The target is an N-acetyltransferase domain-containing protein from Gammaproteobacteria, or possibly one domain of that protein.

Target sequence: MNKVVFRNCDENSEYWVALEKLFQTEWSDFQFVDTYKLESNLPPVIVALRENQVIGGLAYSRFKEPHGDSEVIWLNAVFVSNEWRGQGIASELINRGVRQVSATTQSNLYAYTNVPSLYESLDWLAVDIESELNHKVMKVPL

Starting design, an 89-residue minibinder: PSAGAEALIAELAASKERLEREGARPRALEDLFFRLPRKYSVLLEELRAAGDRELAERLRRAYERFSRAAMRVHLRNMSGKRGGSPPGV

In silico complex, binder last:
Amino acid sequence: MNKVVFRNCDENSEYWVALEKLFQTEWSDFQFVDTYKLESNLPPVIVALRENQVIGGLAYSRFKEPHGDSEVIWLNAVFVSNEWRGQGIASELINRGVRQVSATTQSNLYAYTNVPSLYESLDWLAVDIESELNHKVMKVPL
Amino acid sequence: PSAGAEALIAELAASKERLEREGARPRALEDLFFRLPRKYSVLLEELRAAGDRELAERLRRAYERFSRAAMRVHLRNMSGKRGGSPPGV
């Protein structure tokens, strides 16, 4: 809605620590230091803001592609606080995340999700790879 | 070439076992996985050029087992309890 603002965020942003804490409500051991070091060369994270408060975000990581050895960017975390769910914020975060990496040279962006139907509604495709119960690796061409 | 390959097979097996036993933080996993594939590629080509098909196949299998273990940890680090995507509603 017109009151939610999306912004890029890096370690110098006033929203960095708040987003890390928000992710920690879902992933208690989450730390940006595990994925965002100087030489990682990842795109900035994306925050969703309501009245200057962080209510959601998207972060990246690097790893091998599912069926090869090339290093690629994955969506690492996508989260919207419970109070703000059901308003398309996660979809907007994901779409912005895709646009941000479409200038790279990798062929696909990957994600691992327990809500594959959300990603399917955004035209992502399932990847056939060994996965945990109720989870799928998803990809979208760039 | 054959001494290097035996050492790498042992390293891959030990790394696989450690990943399966205790997992790894995302940064440690990334560092491990991008270092070992380079050594693997070079040694595999050397063994094939030398005609040592048996050792090349042992190396390839050790690498595949390690690679699958590393991918499982990568996915687990992003799993539902850790969330790889937002809830649907």

The target's site centres on the aromatic strand residues F63, W74 and Y112, with V137 alongside. Around them lie the acidic D29, D34, D69, E71 and E130 and the basic R62 and K64. The binder meets this surface mainly with its second and third helices.

All structures and effects described here are computed, not measured. Each candidate mutates the running best, initially the starting design, and its mutations are carried forward only if it takes over that role.

## Candidate 1

Y63->F/L75->Y changes two residues in the binder's third helix. Y63 hydrogen-bonds to the target's D69, while L75 rests against the target's W74, Y112 and V137. Judged against the running best, the predicted hold on the target is far looser. No reliable pose emerges, so any explanation is tentative: phenylalanine lacks the hydrogen-bonding hydroxyl, and tyrosine may be too bulky for leucine's place.

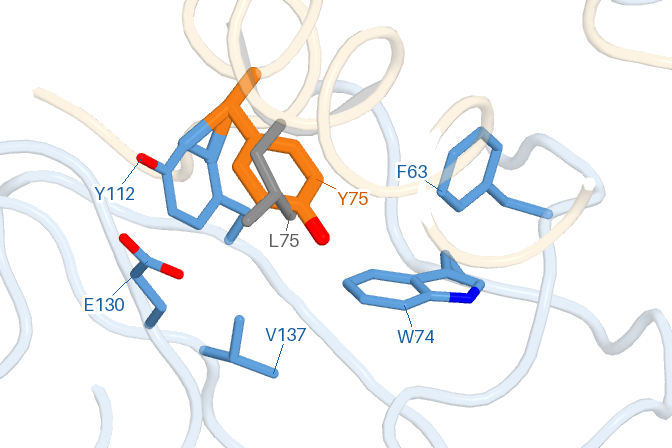
L75->Y near the target's F63, W74, Y112, E130 and V137, with the old side chain gray, the new one orange and target residues blue. The close-ups each come from a single predicted structure, whose polar contacts are dashed; the text goes by what most predictions agree on, which may be fewer bonds.

## Candidate 2

L75->V/S85->Y shortens the same leucine and enlarges a tail serine with no stable contact. The pair is predicted to impair binding severely. Valine keeps the target's W74 and Y112 but loses V137. The tyrosine reaches the target's V78 and F79, and binder R27 loses its salt bridge to the target's E39. The new tail contacts may be poor compensation for thinner central packing.

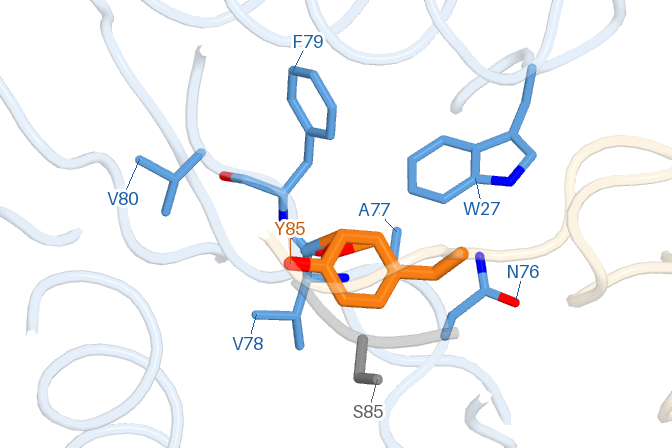
S85->Y near the target's V78, F79 and V80, with the old binder laid onto the new pose.

## Candidate 3

R72->H/L75->F replaces that leucine along with an arginine that forms a salt bridge to the target's E130. Under these mutations, modelled binding is worse. Phenylalanine keeps leucine's partners and adds the target's I129, but histidine only grazes E130, and R27's bridge to the target's E39 goes too. Lost charge pairing may outweigh the extra packing.

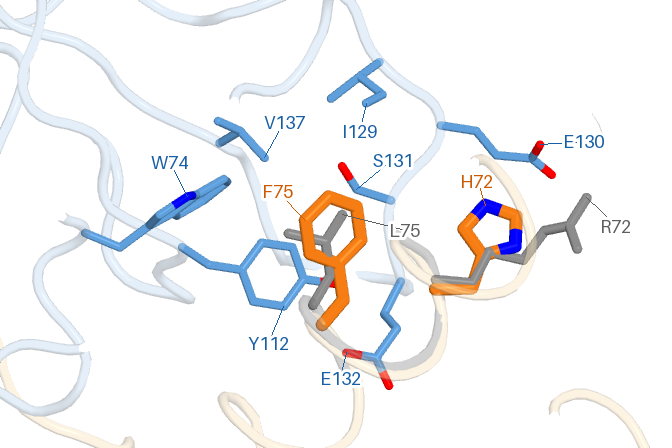
R72->H/L75->F near the target's W74, Y112, I129, E130 and V137.

## Candidate 4

F33->W/L75->H pairs another change to the leucine with a larger ring at F33, which lies against the target's F63 and K64. The result is expected to be a much looser binder than the running best. Tryptophan keeps both contacts and adds the target's D69. Histidine hydrogen-bonds to the backbone of the target's E130 but leaves W74, suggesting that a polar ring suits this hydrophobic patch poorly.

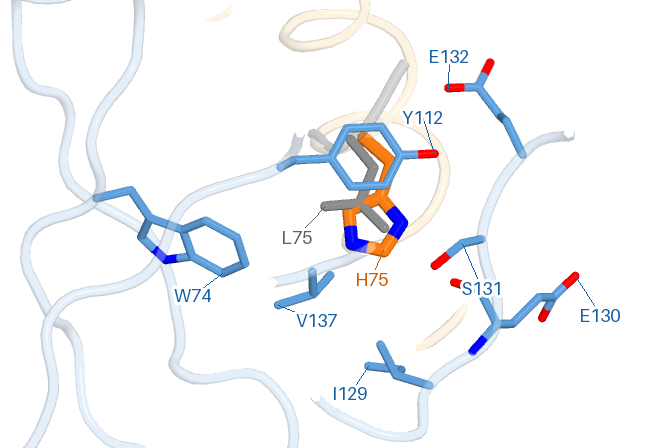
L75->H near the target's W74, Y112, E130 and V137.

## Candidate 5

H74->F/G80->R alters a histidine touching the target's F63 and W74 and a glycine with no regular partner. This leaves an equally good binder, as far as the prediction can tell. Phenylalanine meets the same aromatic residues, and arginine merely brushes the target's W27. Either ring seems adequate at binder position 74.

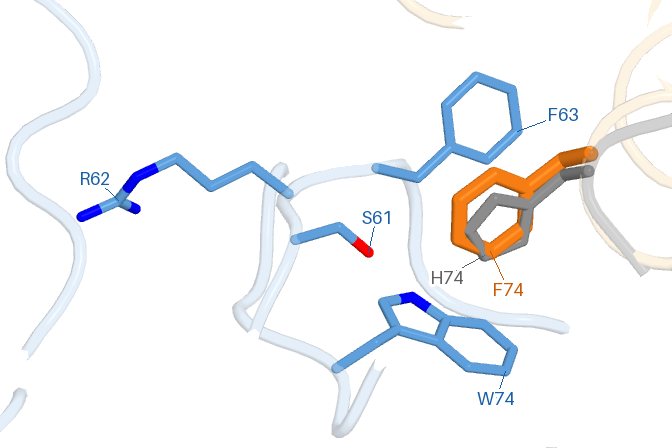
H74->F near the target's S61, R62, F63 and W74.

## Candidate 6

F33->D/A70->F removes the ring lying on the target's F63 and K64 and adds one at an alanine that hardly reaches F63. The computed hold on the target is far looser. Aspartate pairs with K64 but sits near the target's like-charged E71, while the new phenylalanine contacts F63. The binder shifts, and its R25 and P26 lose contacts with the target's D34. A salt bridge here appears a poor substitute for aromatic packing, though the added ring could also force the shift.

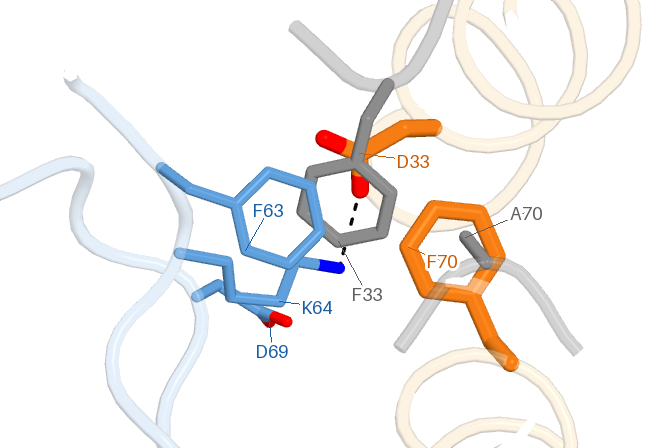
F33->D/A70->F near the target's F63, K64 and D69.

## Candidate 7

In R25->H/L29->Y, the original arginine forms a salt bridge with the target's D34 and a hydrogen bond to the backbone of its D29, while the leucine touches its F63. The pair is predicted to impair binding greatly. Tyrosine still meets F63, but histidine finds no lasting partner and the pose moves. Being shorter and mostly uncharged, histidine probably cannot anchor this acidic edge.

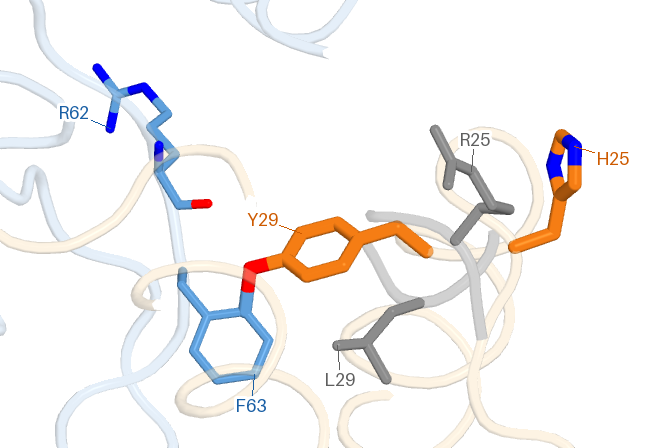
R25->H/L29->Y near the target's R62 and F63, with the old binder laid onto the new pose.

## Candidate 8

R25->Q/L75->V neutralizes the arginine paired with the target's D34 and shortens the leucine on its W74, Y112 and V137. With both changes, predicted binding is much worse. The complex has no dependable pose from which to read contacts, although weakening two separate anchors is a plausible cause.

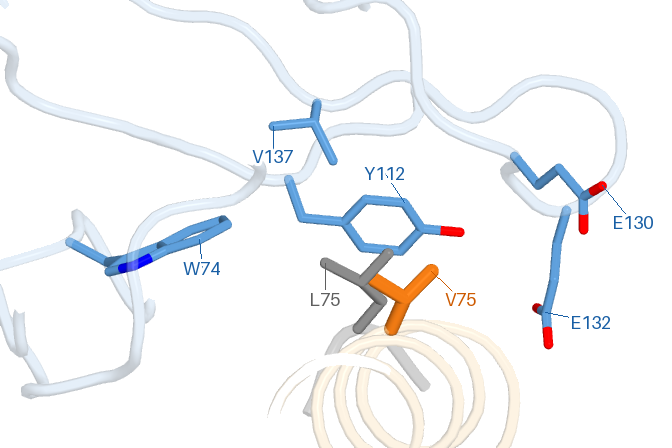
L75->V near the target's W74, Y112 and V137.

## Candidate 9

P86->S/V89->I changes two tail residues, neither in consistent contact with the target. The binder is expected to be neither tighter nor looser than the running best. Serine's backbone hydrogen-bonds to the target's R85, and isoleucine reaches its G86, V115 and L118, while binder R27 loses the target's E39. Contacts from a presumably flexible tail may be worth little.

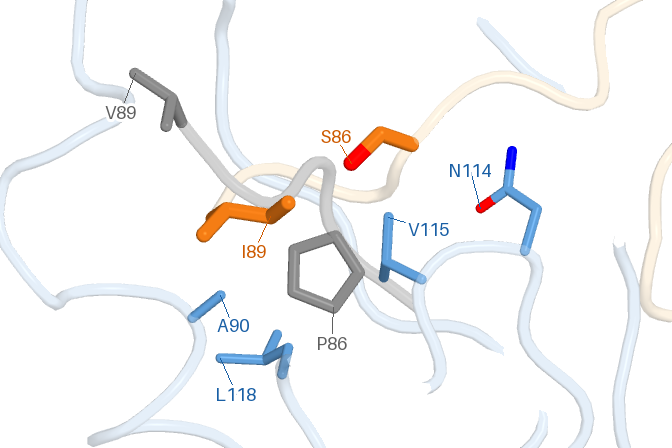
P86->S/V89->I near the target's A90, V115 and L118, with the old binder laid onto the new pose.

## Candidate 10

E30->R/Y63->H reverses the charge of a glutamate close to the target's E71 and replaces the tyrosine bonded to its D69. This leaves a stronger binder in the prediction, and it becomes the running best. Arginine forms a salt bridge with E71 and lies against the target's R62 despite their shared charge. Histidine scarcely reaches D69, and binder F34 gains contact with the target's K64. Relief of acid-to-acid repulsion is a likely contributor, but neither mutation is tested alone.

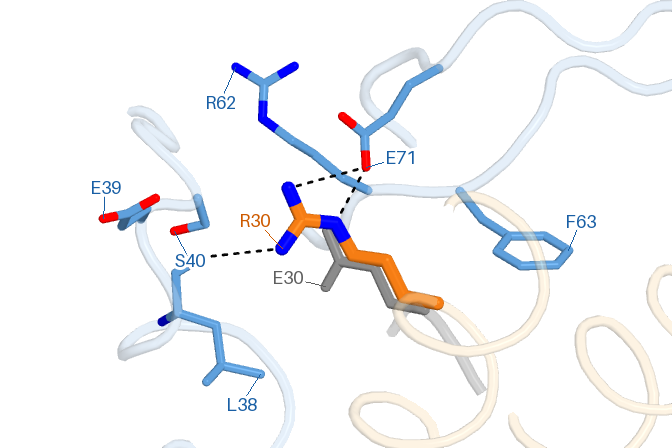
E30->R near the target's R62, F63 and E71.

## Candidate 11

F34->I/K81->W replaces a ring resting on the target's F63, K64 and E71, and a lysine without a settled partner. Against the new running best, the modelled hold is looser. Isoleucine retains only a glancing contact with E71, binder F33 loses the target's D69, and tryptophan finds no steady partner. The missing ring is the likelier cause.

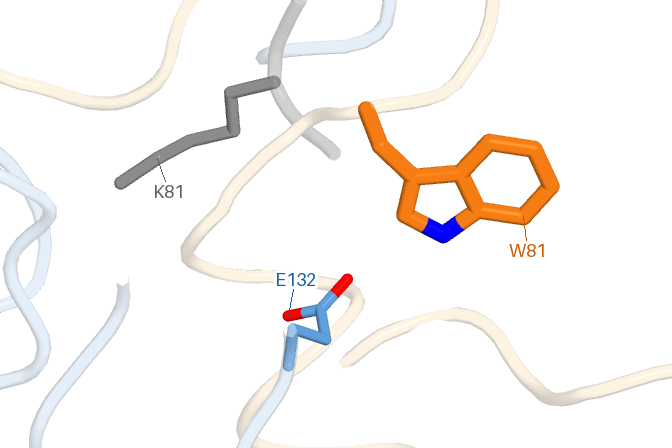
K81->W near the target's E132, with the old binder laid onto the new pose.

## Candidate 12

R30->S/K81->Q changes the same lysine and the arginine paired with the target's E71. It is predicted to make no real difference to binding. Serine only skims the target's F63 and E71, and glutamine its E132. The salt bridge thus looks dispensable, hinting that avoiding an acid at binder position 30 matters more than supplying a base.

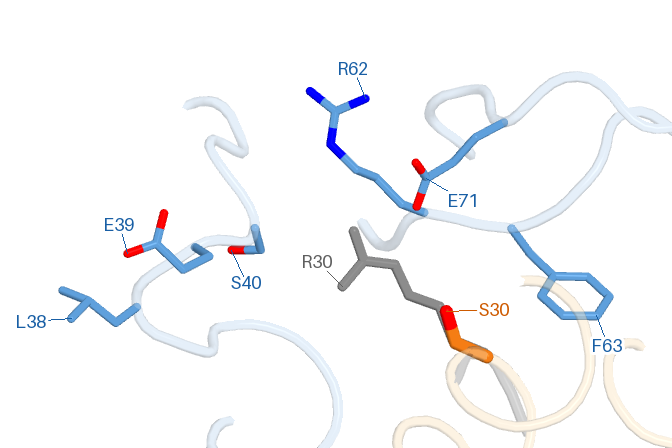
R30->S near the target's R62, F63 and E71.

## Candidate 13

R27->Y/L75->A replaces an arginine whose backbone hydrogen-bonds to that of the target's D34, and trims the leucine on the target's W74, Y112 and V137. Under these mutations, computed binding is far worse. No trustworthy pose is found. Alanine would be too small to cover the hydrophobic patch, though the tyrosine may share the blame.

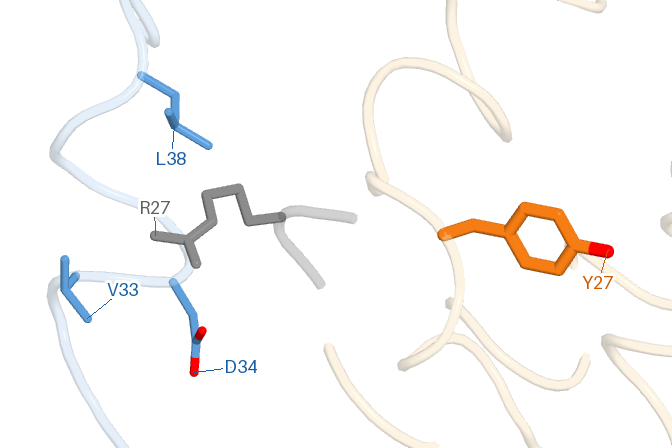
R27->Y near the target's V33, D34 and L38, with the variant laid onto the earlier design's pose.

## Candidate 14

M78->K/S85->V charges a position where methionine contacts the target's W74, N76 and Y112, and alters a serine only lightly touching the target. The outcome is expected to be a looser binder. Lysine stays on W74 and Y112 and hydrogen-bonds to the target's S61, N76 and L75 backbone, while valine makes no stable contact. Those bonds may not repay the cost of stripping water from a charged group.

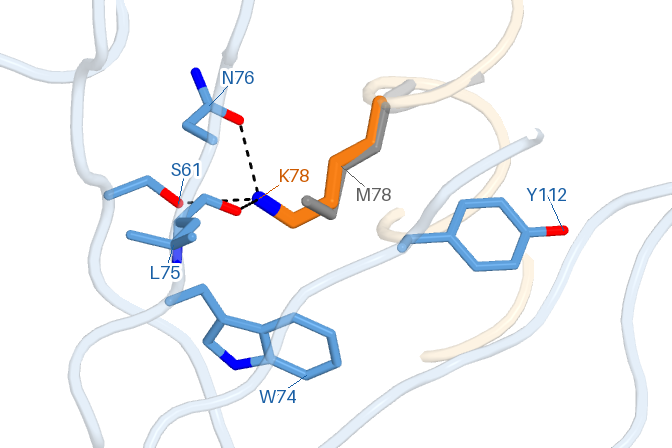
M78->K near the target's S61, W74, L75, N76 and Y112.

## Candidate 15

P37->Y/M78->L replaces the same methionine and a second-helix proline with no steady contact. The prediction gives a stronger binder, which becomes the running best. Leucine keeps the target's W74, N76 and Y112. Tyrosine settles against the target's D69, and binder H63 now hydrogen-bonds to that residue. Better coverage of D69, removal of a helix-straining proline or leucine's lower flexibility could each help, and their shares cannot be separated.

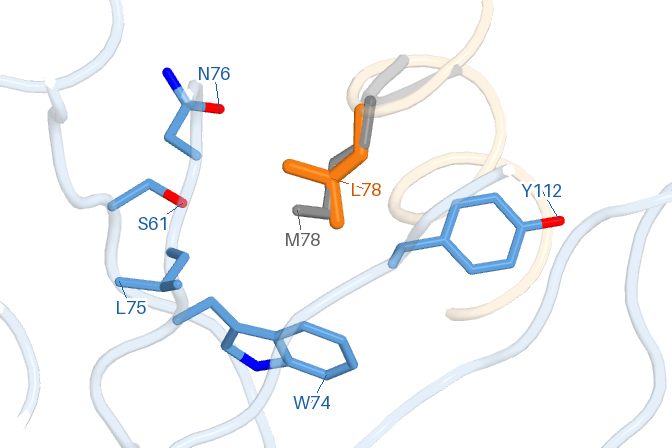
M78->L near the target's W74, N76 and Y112.

## Candidate 16

L29->E/S79->A alters the leucine on the target's F63 and a serine that touches its Y112 and H135 and hydrogen-bonds to its E132. Judged against the running best, the predicted hold is looser. Both new residues keep the packing partners, but alanine cannot bond to E132, and glutamate puts charge against an aromatic ring. Either could explain the decline.

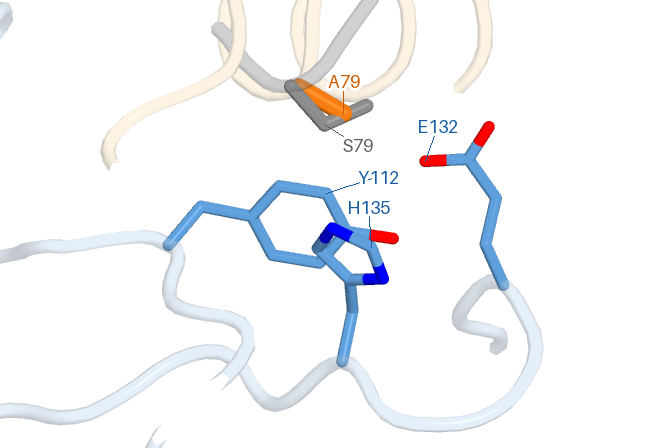
S79->A near the target's Y112, E132 and H135.

## Candidate 17

L29->M/L78->F exchanges two leucines, the first on the target's F63 and the second on its W74, N76 and Y112. The pair is expected to impair binding. All those contacts persist, and phenylalanine adds the target's L75, so the contacts do not explain the loss. Crowding by the ring is one possibility.

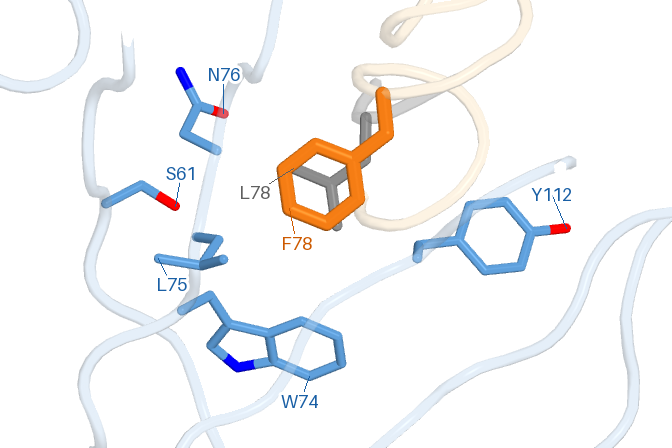
L78->F near the target's W74, L75, N76 and Y112.

## Candidate 18

P26->R/M71->E replaces a proline against the target's D34 and a methionine spanning its F63, K64 and W74. Under these mutations, modelled binding is worse. Arginine turns to hydrogen-bond with the target's N76, and binder R25 loses a salt bridge to the target's D29. Glutamate pairs with K64 and touches the target's I129 but abandons both aromatic rings, probably an unfavorable trade.

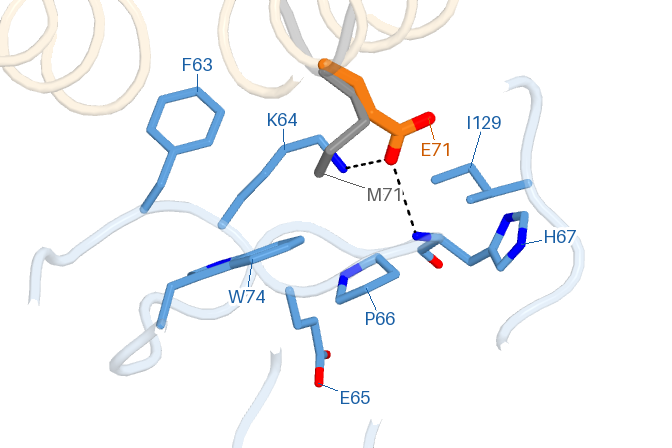
M71->E near the target's F63, K64, W74 and I129.

## What the target wants

The overall best is candidate 15, carrying E30->R/P37->Y/Y63->H/M78->L. It is predicted to bind far better than the starting design, with a confidently modelled interface.

Final sequence: PSAGAEALIAELAASKERLEREGARPRALRDLFFRLYRKYSVLLEELRAAGDRELAERLRRAHERFSRAAMRVHLRNLSGKRGGSPPGV

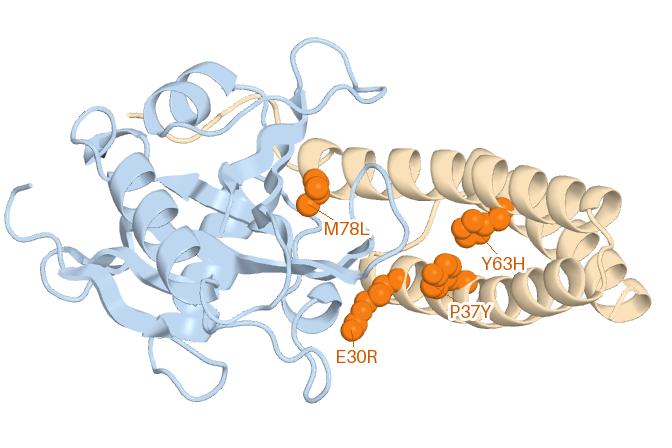
The whole final complex, with the target pale blue, the binder pale orange and side chains that differ from the start as orange spheres.

Because mutations come in pairs, each preference is an inference. The predictions favor hydrophobic cover for the target's F63, W74 and Y112: leucines at binder positions 29, 75 and 78, methionine at 71, aromatic rings at 33 and 34, and histidine or phenylalanine at 74. Leucine at 75 has the most support, since every candidate replacing it fares worse, whether the substitute is smaller, larger or polar.

Around that core, they favor binder R25 and R72 opposite the target's D34 and E130, and binder S79 bonded to its E132. Binder Y37 and H63 together suit the target's D69, and arginine or serine serves at binder position 30.

The predictions argue against an acid facing the target's E71, against charged side chains on the aromatic patch even when they gain polar bonds, and against giving up central packing for contacts in the tail.